Engineer: The target is an antibiotic biosynthesis monooxygenase from Streptomyces: MAGPPRFRLHRSLTEPNEARVPGCLITAAFDTDGPERQRHLVDGLIAVQPEDGGHPGAISAHFMLSADGSRVLLYTEWTTPEAHQEAAEAGDHDKAHAIMSDTPGVRLTHGGRYRLHRSLAMPQR

The starting binder is a nanobody: QVQLQESGGGLVQPGGSLRLSCAASGSVSSIINYGWYRQPPGKQREWVATIITEGSTLYADSVKGRFAISRDNAKNTVYLQMNDLKPEDTAVYYCNAKSLWSASWGQGTQVTVSS

Backbone model:
């Protein structure tokens, strides 16, 4: 079995001064056919926001690219599991379909939902 | 709070060009993408183009190859260059700016393409 792929943080989205503690973490993993597909997927996901903006329970989104061009990992933080569920149900299926159609060689492979158990704060520098 | 002000609309003949501008002010550091939308007479508002803050652009099929969205970071201004205009492009054009959970809209600028 091959070892875990190396990932680099590519984009992070959060509001300035965001201070809410997340109650729910959502991950998604995608297989991609090279670095151009990785970047196209991330750009499309950023662009697909609803007309009125995202859900107010969204705290952050972090997009990581594997160094070998084969994977994208999305890590998102939400105030509650219900907030994430509401956002997922409200999604724009037509726009999402268009992004996937414009990004051949991209496949969703895994998703996960996690509750916050414990958090540690790092000292500010 | 983001405020948006559009300009550059007007009357133009088919085949002509216009450049729309959208000046953004306020809490602009929270914006993750800008977009242009349009509402033709008697129709629902429809998406035209999007630019994300890192520069990538997306377009509706009906305007690909004719319209170009761009951004001047120093001026916090987004542009829509519209070439080869057709009567079907007649609409009120709206600028939009989005953060993770909110969106701001301009008041719109009228574009009329008349033969």
């Amino acid at each position: 079995m091959a070892g875990p792929p190396r990932f680099r943080l590519h984009r992070s989205l959060t509001e300035p001064n965001e201070a809410r503690v997340p109650g729910c973490l959502i991950t998604a993993a995608f297989d991609t056919d090279g670095p151009e597909r990785q970047r196209h997927l991330v750009d499309g996901l950023i662009a697909v926001q609803p007309e009125d903006g995202g859900h107010p329970g969204a705290i952050s989104a972090h997009f990581m690219l594997s160094a070998d061009g084969s994977r994208v990992l999305l890590y998102t933080e939400w105030t509650t599991p219900e907030a994430h569920q509401e956002a997922a149900e409200a999604g724009d299926h037509d726009k999402a379909h268009a992004i996937m159609s414009d990004t051949p060689g991209v496949r969703l492979t895994h998703g996960g939902r996690y509750r916050l158990h414990r958090s540690l704060a790092m000292p500010q520098r | 709070q983001v405020q948006l002000q559009e300009s550059g609309g007007g009357l133009v003949q088919p085949g002509g060009s216009l450049r729309l501008s959208c000046a953004a002010s306020g809490s602009v550091s929270s914006i993750i993408n800008y977009g242009w939308y349009r509402q033709p007479p008697g129709k629902q508002r429809e998406w035209v183009a999007t630019i994300i803050t890192e520069g990538s652009t997306l377009y509706a099929d009906s305007v690909k190859g004719r319209f170009a969205i761009s951004r001047d970071n120093a001026k916090n201004t987004v542009y829509l260059q519209m070439n080869d205009l057709k009567p079907e492009d007649t609409a009120v054009y709206y600028c939009n700016a989005k953060s993770l959970w909110s969106a701001s809209w301009g008041q719109g600028t009228q574009v009329t393409v008349s033969s």

How does it sit?

Analyst: Every structure and binding effect here is computed, not measured. Numbering is sequential along each chain, not an antibody scheme. The binder's CDR2 lies against a target helix at Asp43, Ile46 and Ala47. CDR3 reaches the target's Leu13, Glu15 and the loop from Gln49 to Pro56, while framework Arg45 forms a salt bridge with target Glu51.

Engineer: What does S56Y in CDR2 do?

Analyst: It is predicted to improve binding and becomes the running best. Serine hydrogen-bonds to target Asp43, whereas tyrosine lies across Asp43, Gly44 and Ala47. Covering more of the helix probably outweighs the lost bond.

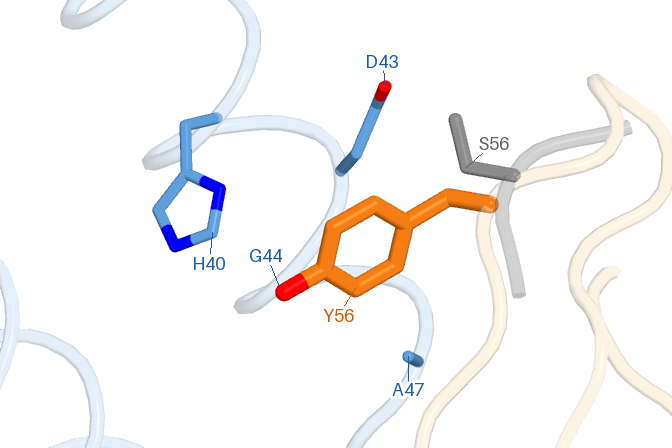
S56Y near target His40, Asp43, Gly44 and Ala47, with the old side chain gray, the new one orange and target residues blue. In every panel, a dashed line is a polar contact in that particular model; the text follows the consensus of the predictions, so the two can differ.

Engineer: And E54S with Y56R, both in CDR2?

Analyst: Predicted affinity decreases sharply, and the variant has no reliable pose. The pair removes Glu54's salt bridge to target Arg11 and the tyrosine ring on the helix. Either could matter.

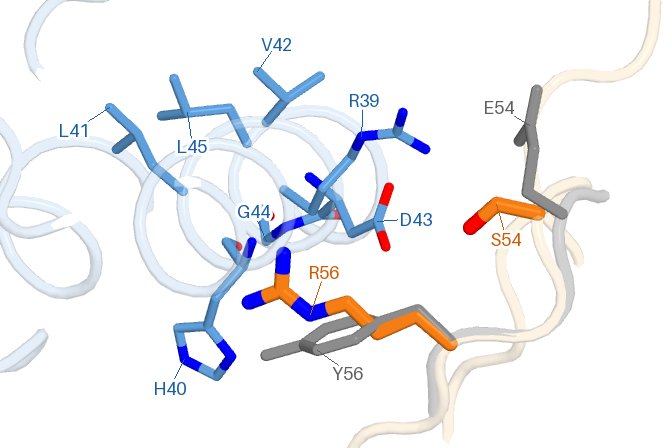
E54S and Y56R laid onto the earlier design's pose, near target Arg39 through Leu45.

Engineer: What about L58F, also in CDR2?

Analyst: The calculation strongly disfavors it. Leucine rests on target Ala47, but with phenylalanine the binder cannot be placed confidently, so no new contacts explain the loss.

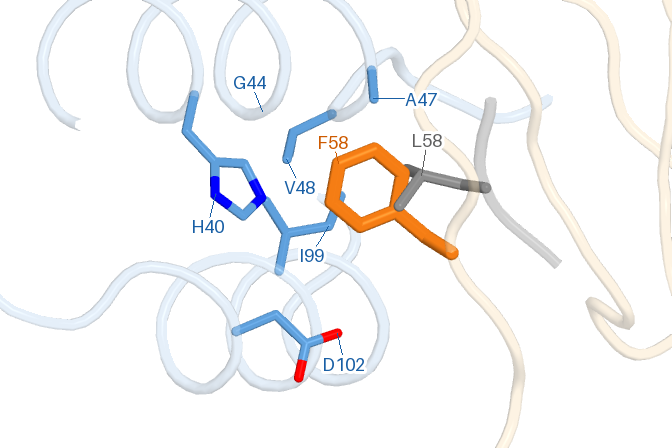
L58F near target His40, Gly44, Ala47 and Val48.

Engineer: In CDR3, how does S99L with S102V fare?

Analyst: The predicted effect is neutral, so the running best stays. Leu99 trades serine's hydrogen bond to target Glu15 for packing on Thr14, Glu15 and Pro16, and Val102 engages Glu15, which serine only grazes. Lost contacts elsewhere, such as binder Ile32 against target Gln49, may cancel these gains.

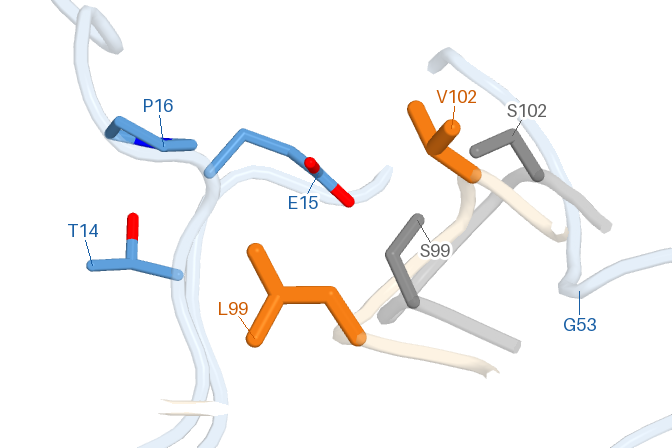
S99L and S102V near target Thr14, Glu15, Pro16 and Gly53.

Engineer: What about W101L in the same loop?

Analyst: Predicted affinity increases, and this becomes the running best. Tryptophan spreads over target Glu15, Gly54, His55, Pro56 and Ala58. Leucine covers less but gains backbone hydrogen bonds with Glu15 and Gly54, suggesting that a smaller side chain lets CDR3 settle closer.

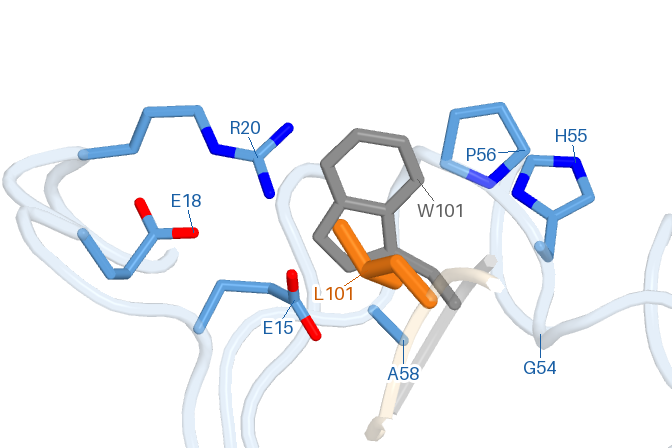
W101L near target Glu15, Gly54, His55, Pro56 and Ala58.

Engineer: Suppose Y56S is combined with L100F in CDR3?

Analyst: The pair is predicted to impair binding. Ser56 regains its hydrogen bond to target Asp43 but gives up His40, Gly44 and Ala47. Phe100 keeps leucine's contacts with target Leu13 and Ser60 and adds Thr14, Glu15, Ala58 and Ile59. Given the earlier result at 56, losing tyrosine is the likelier cost.

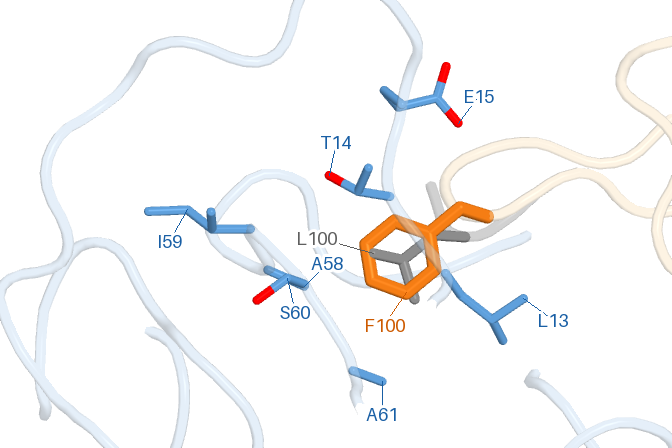
L100F near target Leu13 through Glu15 and Ala58 through Ala61.

Engineer: And L100F alone?

Analyst: Predicted affinity is essentially unchanged, so it is not kept. The ring again covers more than leucine, but neighboring Leu101 loses its backbone bond with target Gly54 and its contact with Pro56, perhaps offsetting that. This supports Y56S as the cause of the previous decline.

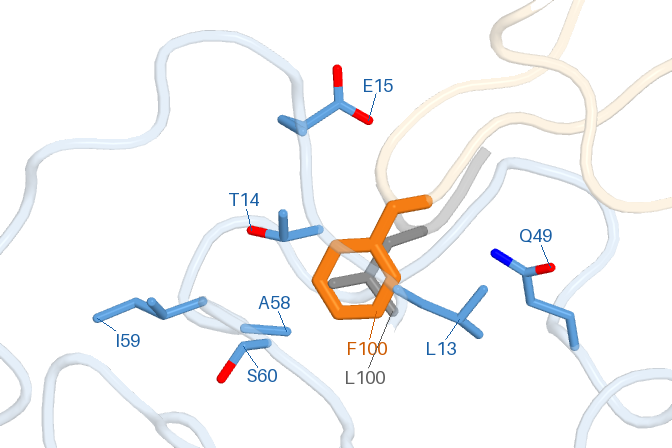
L100F near target Leu13, Glu15, Gln49 and Ser60.

Engineer: What does L58F do now that Leu101 is present?

Analyst: The predicted effect is again strongly negative. Leu58 only brushes target Val48 here, and the phenylalanine variant yields no dependable pose, leaving the cause unclear.

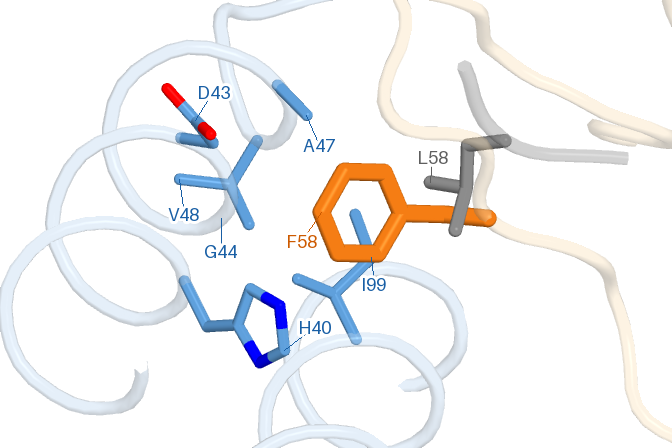
L58F near target Asp43, Gly44, Ala47, Val48 and Ile99.

Engineer: How about A103G in CDR3?

Analyst: It is disfavored by the calculation. Alanine's packing on target Asp52 gives way to a backbone hydrogen bond, and binder Leu101 loses its bond with target Gly54. Glycine may leave the loop too flexible.

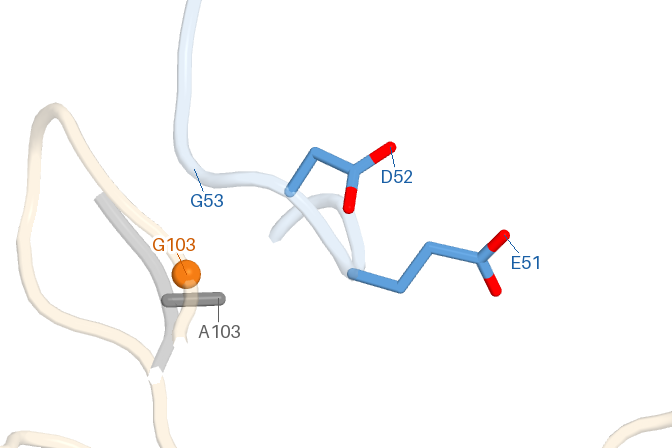
A103G near target Glu51, Asp52 and Gly53.

Engineer: What happens with L58F and L100F together?

Analyst: The calculation favors the pair, which becomes the running best. Phe58 goes from leucine's marginal contact to lying against target His40, Asp43, Gly44, Ala47 and Ile99. Phe100 again spans the patch around target Leu13 and Ser60, and framework Tyr37 and Trp47 engage target Lys95. Neither substitution helps alone, so the gain appears cooperative. Perhaps Phe100 seats the binder in a way that accommodates Phe58.

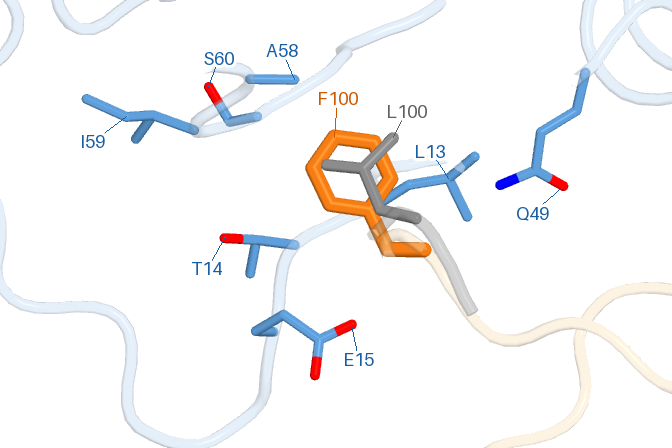
L100F near target Leu13, Thr14, Glu15, Ala58, Ile59 and Ser60.

Engineer: And N96D with L101I, both in CDR3?

Analyst: Predicted affinity decreases. Asn96 hydrogen-bonds to the backbone of target Glu51, while aspartate finds no lasting partner. Ile101 keeps target Glu15 and Gly54 but loses leucine's contact with Ala58. This variant cannot separate the two effects.

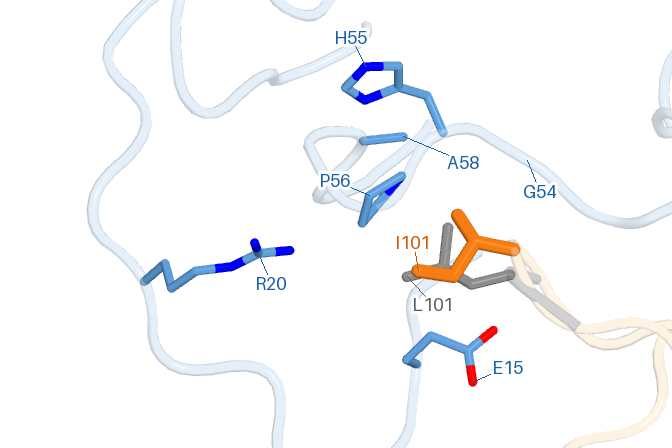
L101I near target Glu15, Gly54, Pro56 and Ala58.

Engineer: What about I32V in CDR1 with G55T in CDR2?

Analyst: They are predicted to impair binding severely. Valine touches target Leu13 as isoleucine does. Gly55 skims target Asp43, threonine makes no steady contact, and binder Tyr56 loses its backbone bond to Asp43. The turn may need glycine's flexibility, though neither substitution is isolated.

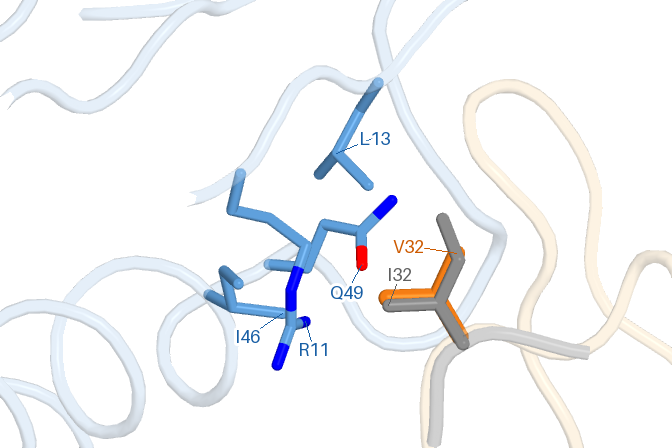
I32V near target Arg11, Leu13, Ile46 and Gln49.

Engineer: And N96D alone?

Analyst: The predicted effect is strongly negative. The bond to the backbone of target Glu51 disappears again. Aspartate lacks asparagine's amide donor and brings negative charge toward target Glu51 and Asp52, a plausible mismatch. The milder loss alongside L101I is unexplained.

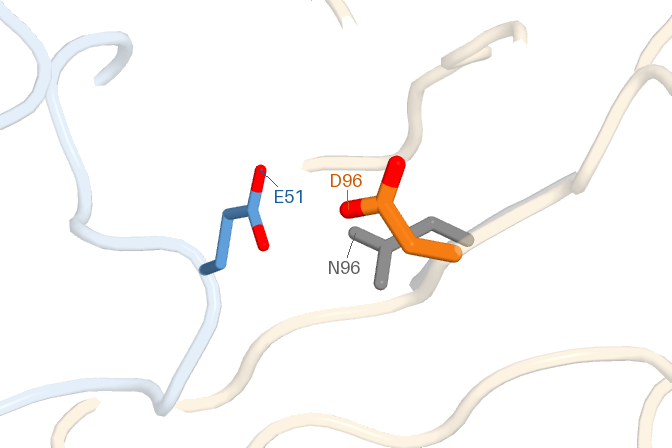
N96D near target Glu51.

Engineer: How does Y56N with L101W fare?

Analyst: Predicted affinity decreases greatly. Asn56 hydrogen-bonds to target Asp43 but loses tyrosine's reach to Arg39 and His40. Trp101 touches target Glu15, Pro56 and Ala58 without leucine's backbone bond to Glu15. Both undo earlier gains, so both may contribute.

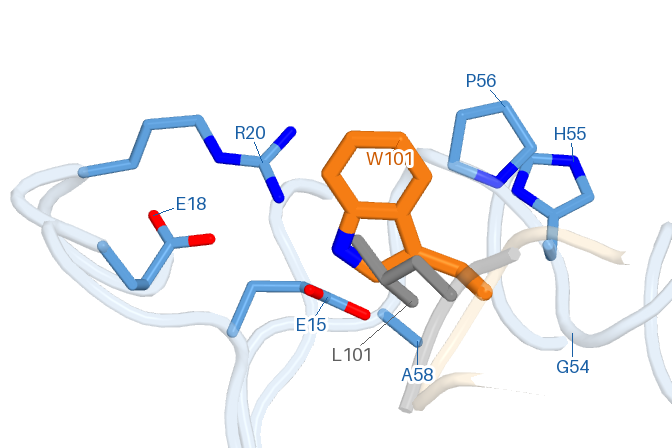
L101W near target Glu15, Gly54, Pro56 and Ala58.

Engineer: What does F100G do?

Analyst: It is heavily disfavored by the calculation, and no convincing pose remains. Glycine removes the ring spanning target Leu13 and Ser60. It may also loosen the backbone that bonds to target Glu15, Gln49 and Gly54.

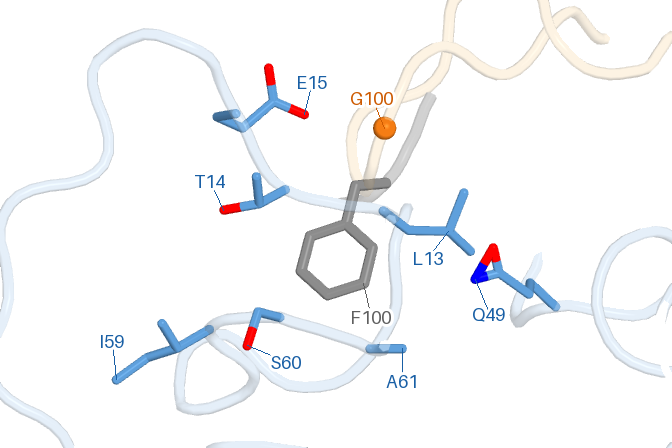
F100G near target Leu13, Glu15, Gln49, Ile59 and Ser60.

Engineer: And L101V?

Analyst: Predicted affinity decreases steeply. Valine retains target Glu15 and Gly54 but no longer reaches Ala58, and binder Tyr56 loses its contact with target Arg39. A shorter side chain branching next to the backbone may fill this site poorly.

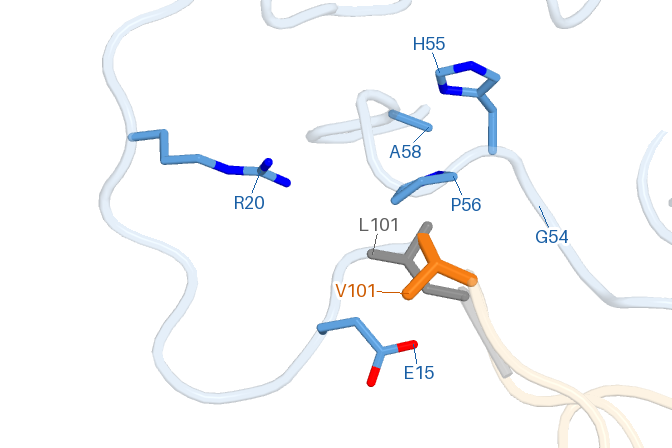
L101V near target Glu15, Gly54, His55 and Ala58.

Engineer: What about L101W alone?

Analyst: It is predicted to impair binding greatly, with no trustworthy pose. Tryptophan may be too bulky for leucine's place among target Glu15, Gly54 and Ala58. It could by itself account for the loss seen with Y56N.

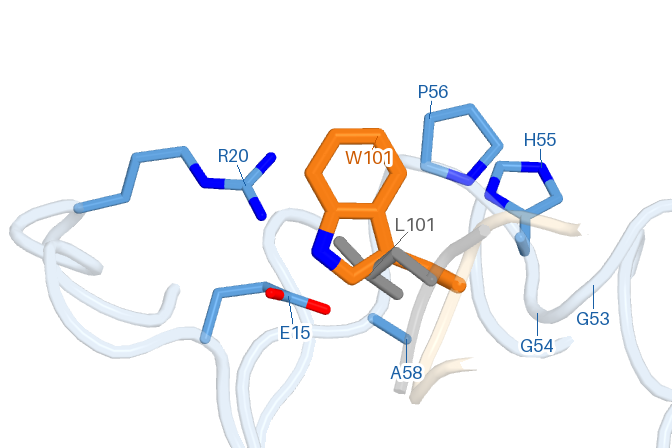
L101W near target Glu15, Arg20 and Gly53 through Pro56.

Engineer: And L101F?

Analyst: The calculation strongly disfavors this too, and the pose is uncertain. Leucine's contacts have no identifiable replacement. Together with tryptophan, this suggests that a rigid aromatic ring suits the position poorly.

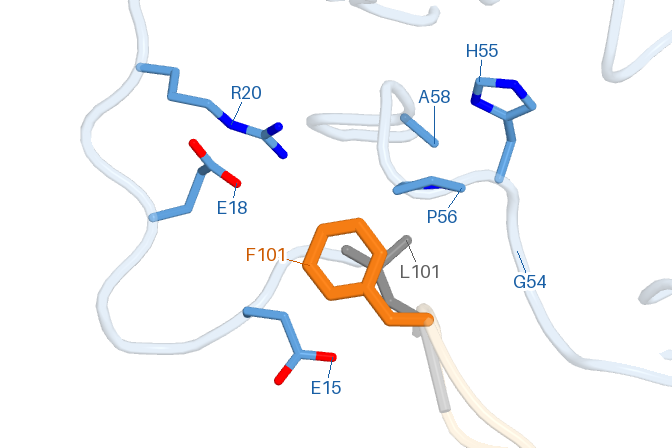
L101F near target Glu15, Glu18, Arg20, Pro56 and Ala58.

Engineer: Which design is best overall?

Analyst: The one carrying S56Y, L58F, L100F and W101L, with a confidently modelled interface and far better predicted binding than the start: QVQLQESGGGLVQPGGSLRLSCAASGSVSSIINYGWYRQPPGKQREWVATIITEGYTFYADSVKGRFAISRDNAKNTVYLQMNDLKPEDTAVYYCNAKSFLSASWGQGTQVTVSS

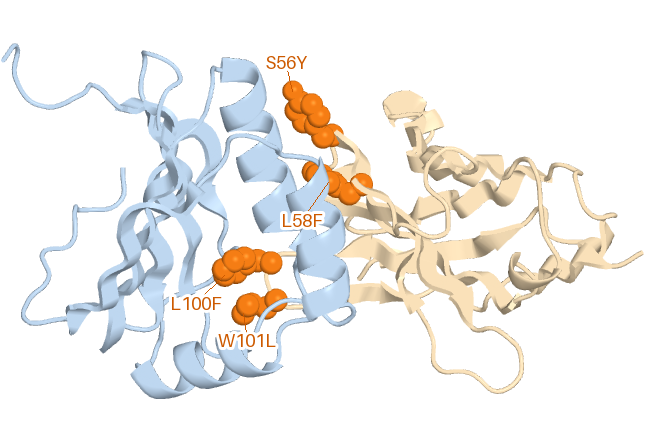
The whole final complex, target pale blue and binder pale orange, with side chains that differ from the start as orange spheres.

Engineer: What does this target want from a binder?

Analyst: The predictions favor aromatic cover on two patches. Binder Tyr56 and Phe58 lie along the target helix from Arg39 to Ala47, while Phe100 spans the region around target Leu13 and Ser60. Phe58 is favored only together with Phe100, so single substitutions can mislead.

At binder position 101 they favor leucine, which reaches target Ala58 while its backbone bonds to Glu15. Near the target's acidic Glu51 and Asp52, they favor neutral Asn96 as a hydrogen-bond donor and Ala103 for packing, with the framework's Arg45 salt bridge retained.

They disfavor aromatics or valine at binder position 101, glycine at 100 or 103, aspartate at 96 and serine in place of Tyr56. Arginine or asparagine at 56, isoleucine at 101 and the substitutions at 32, 54 and 55 appear only in disfavored pairs, so their individual effects remain uncertain.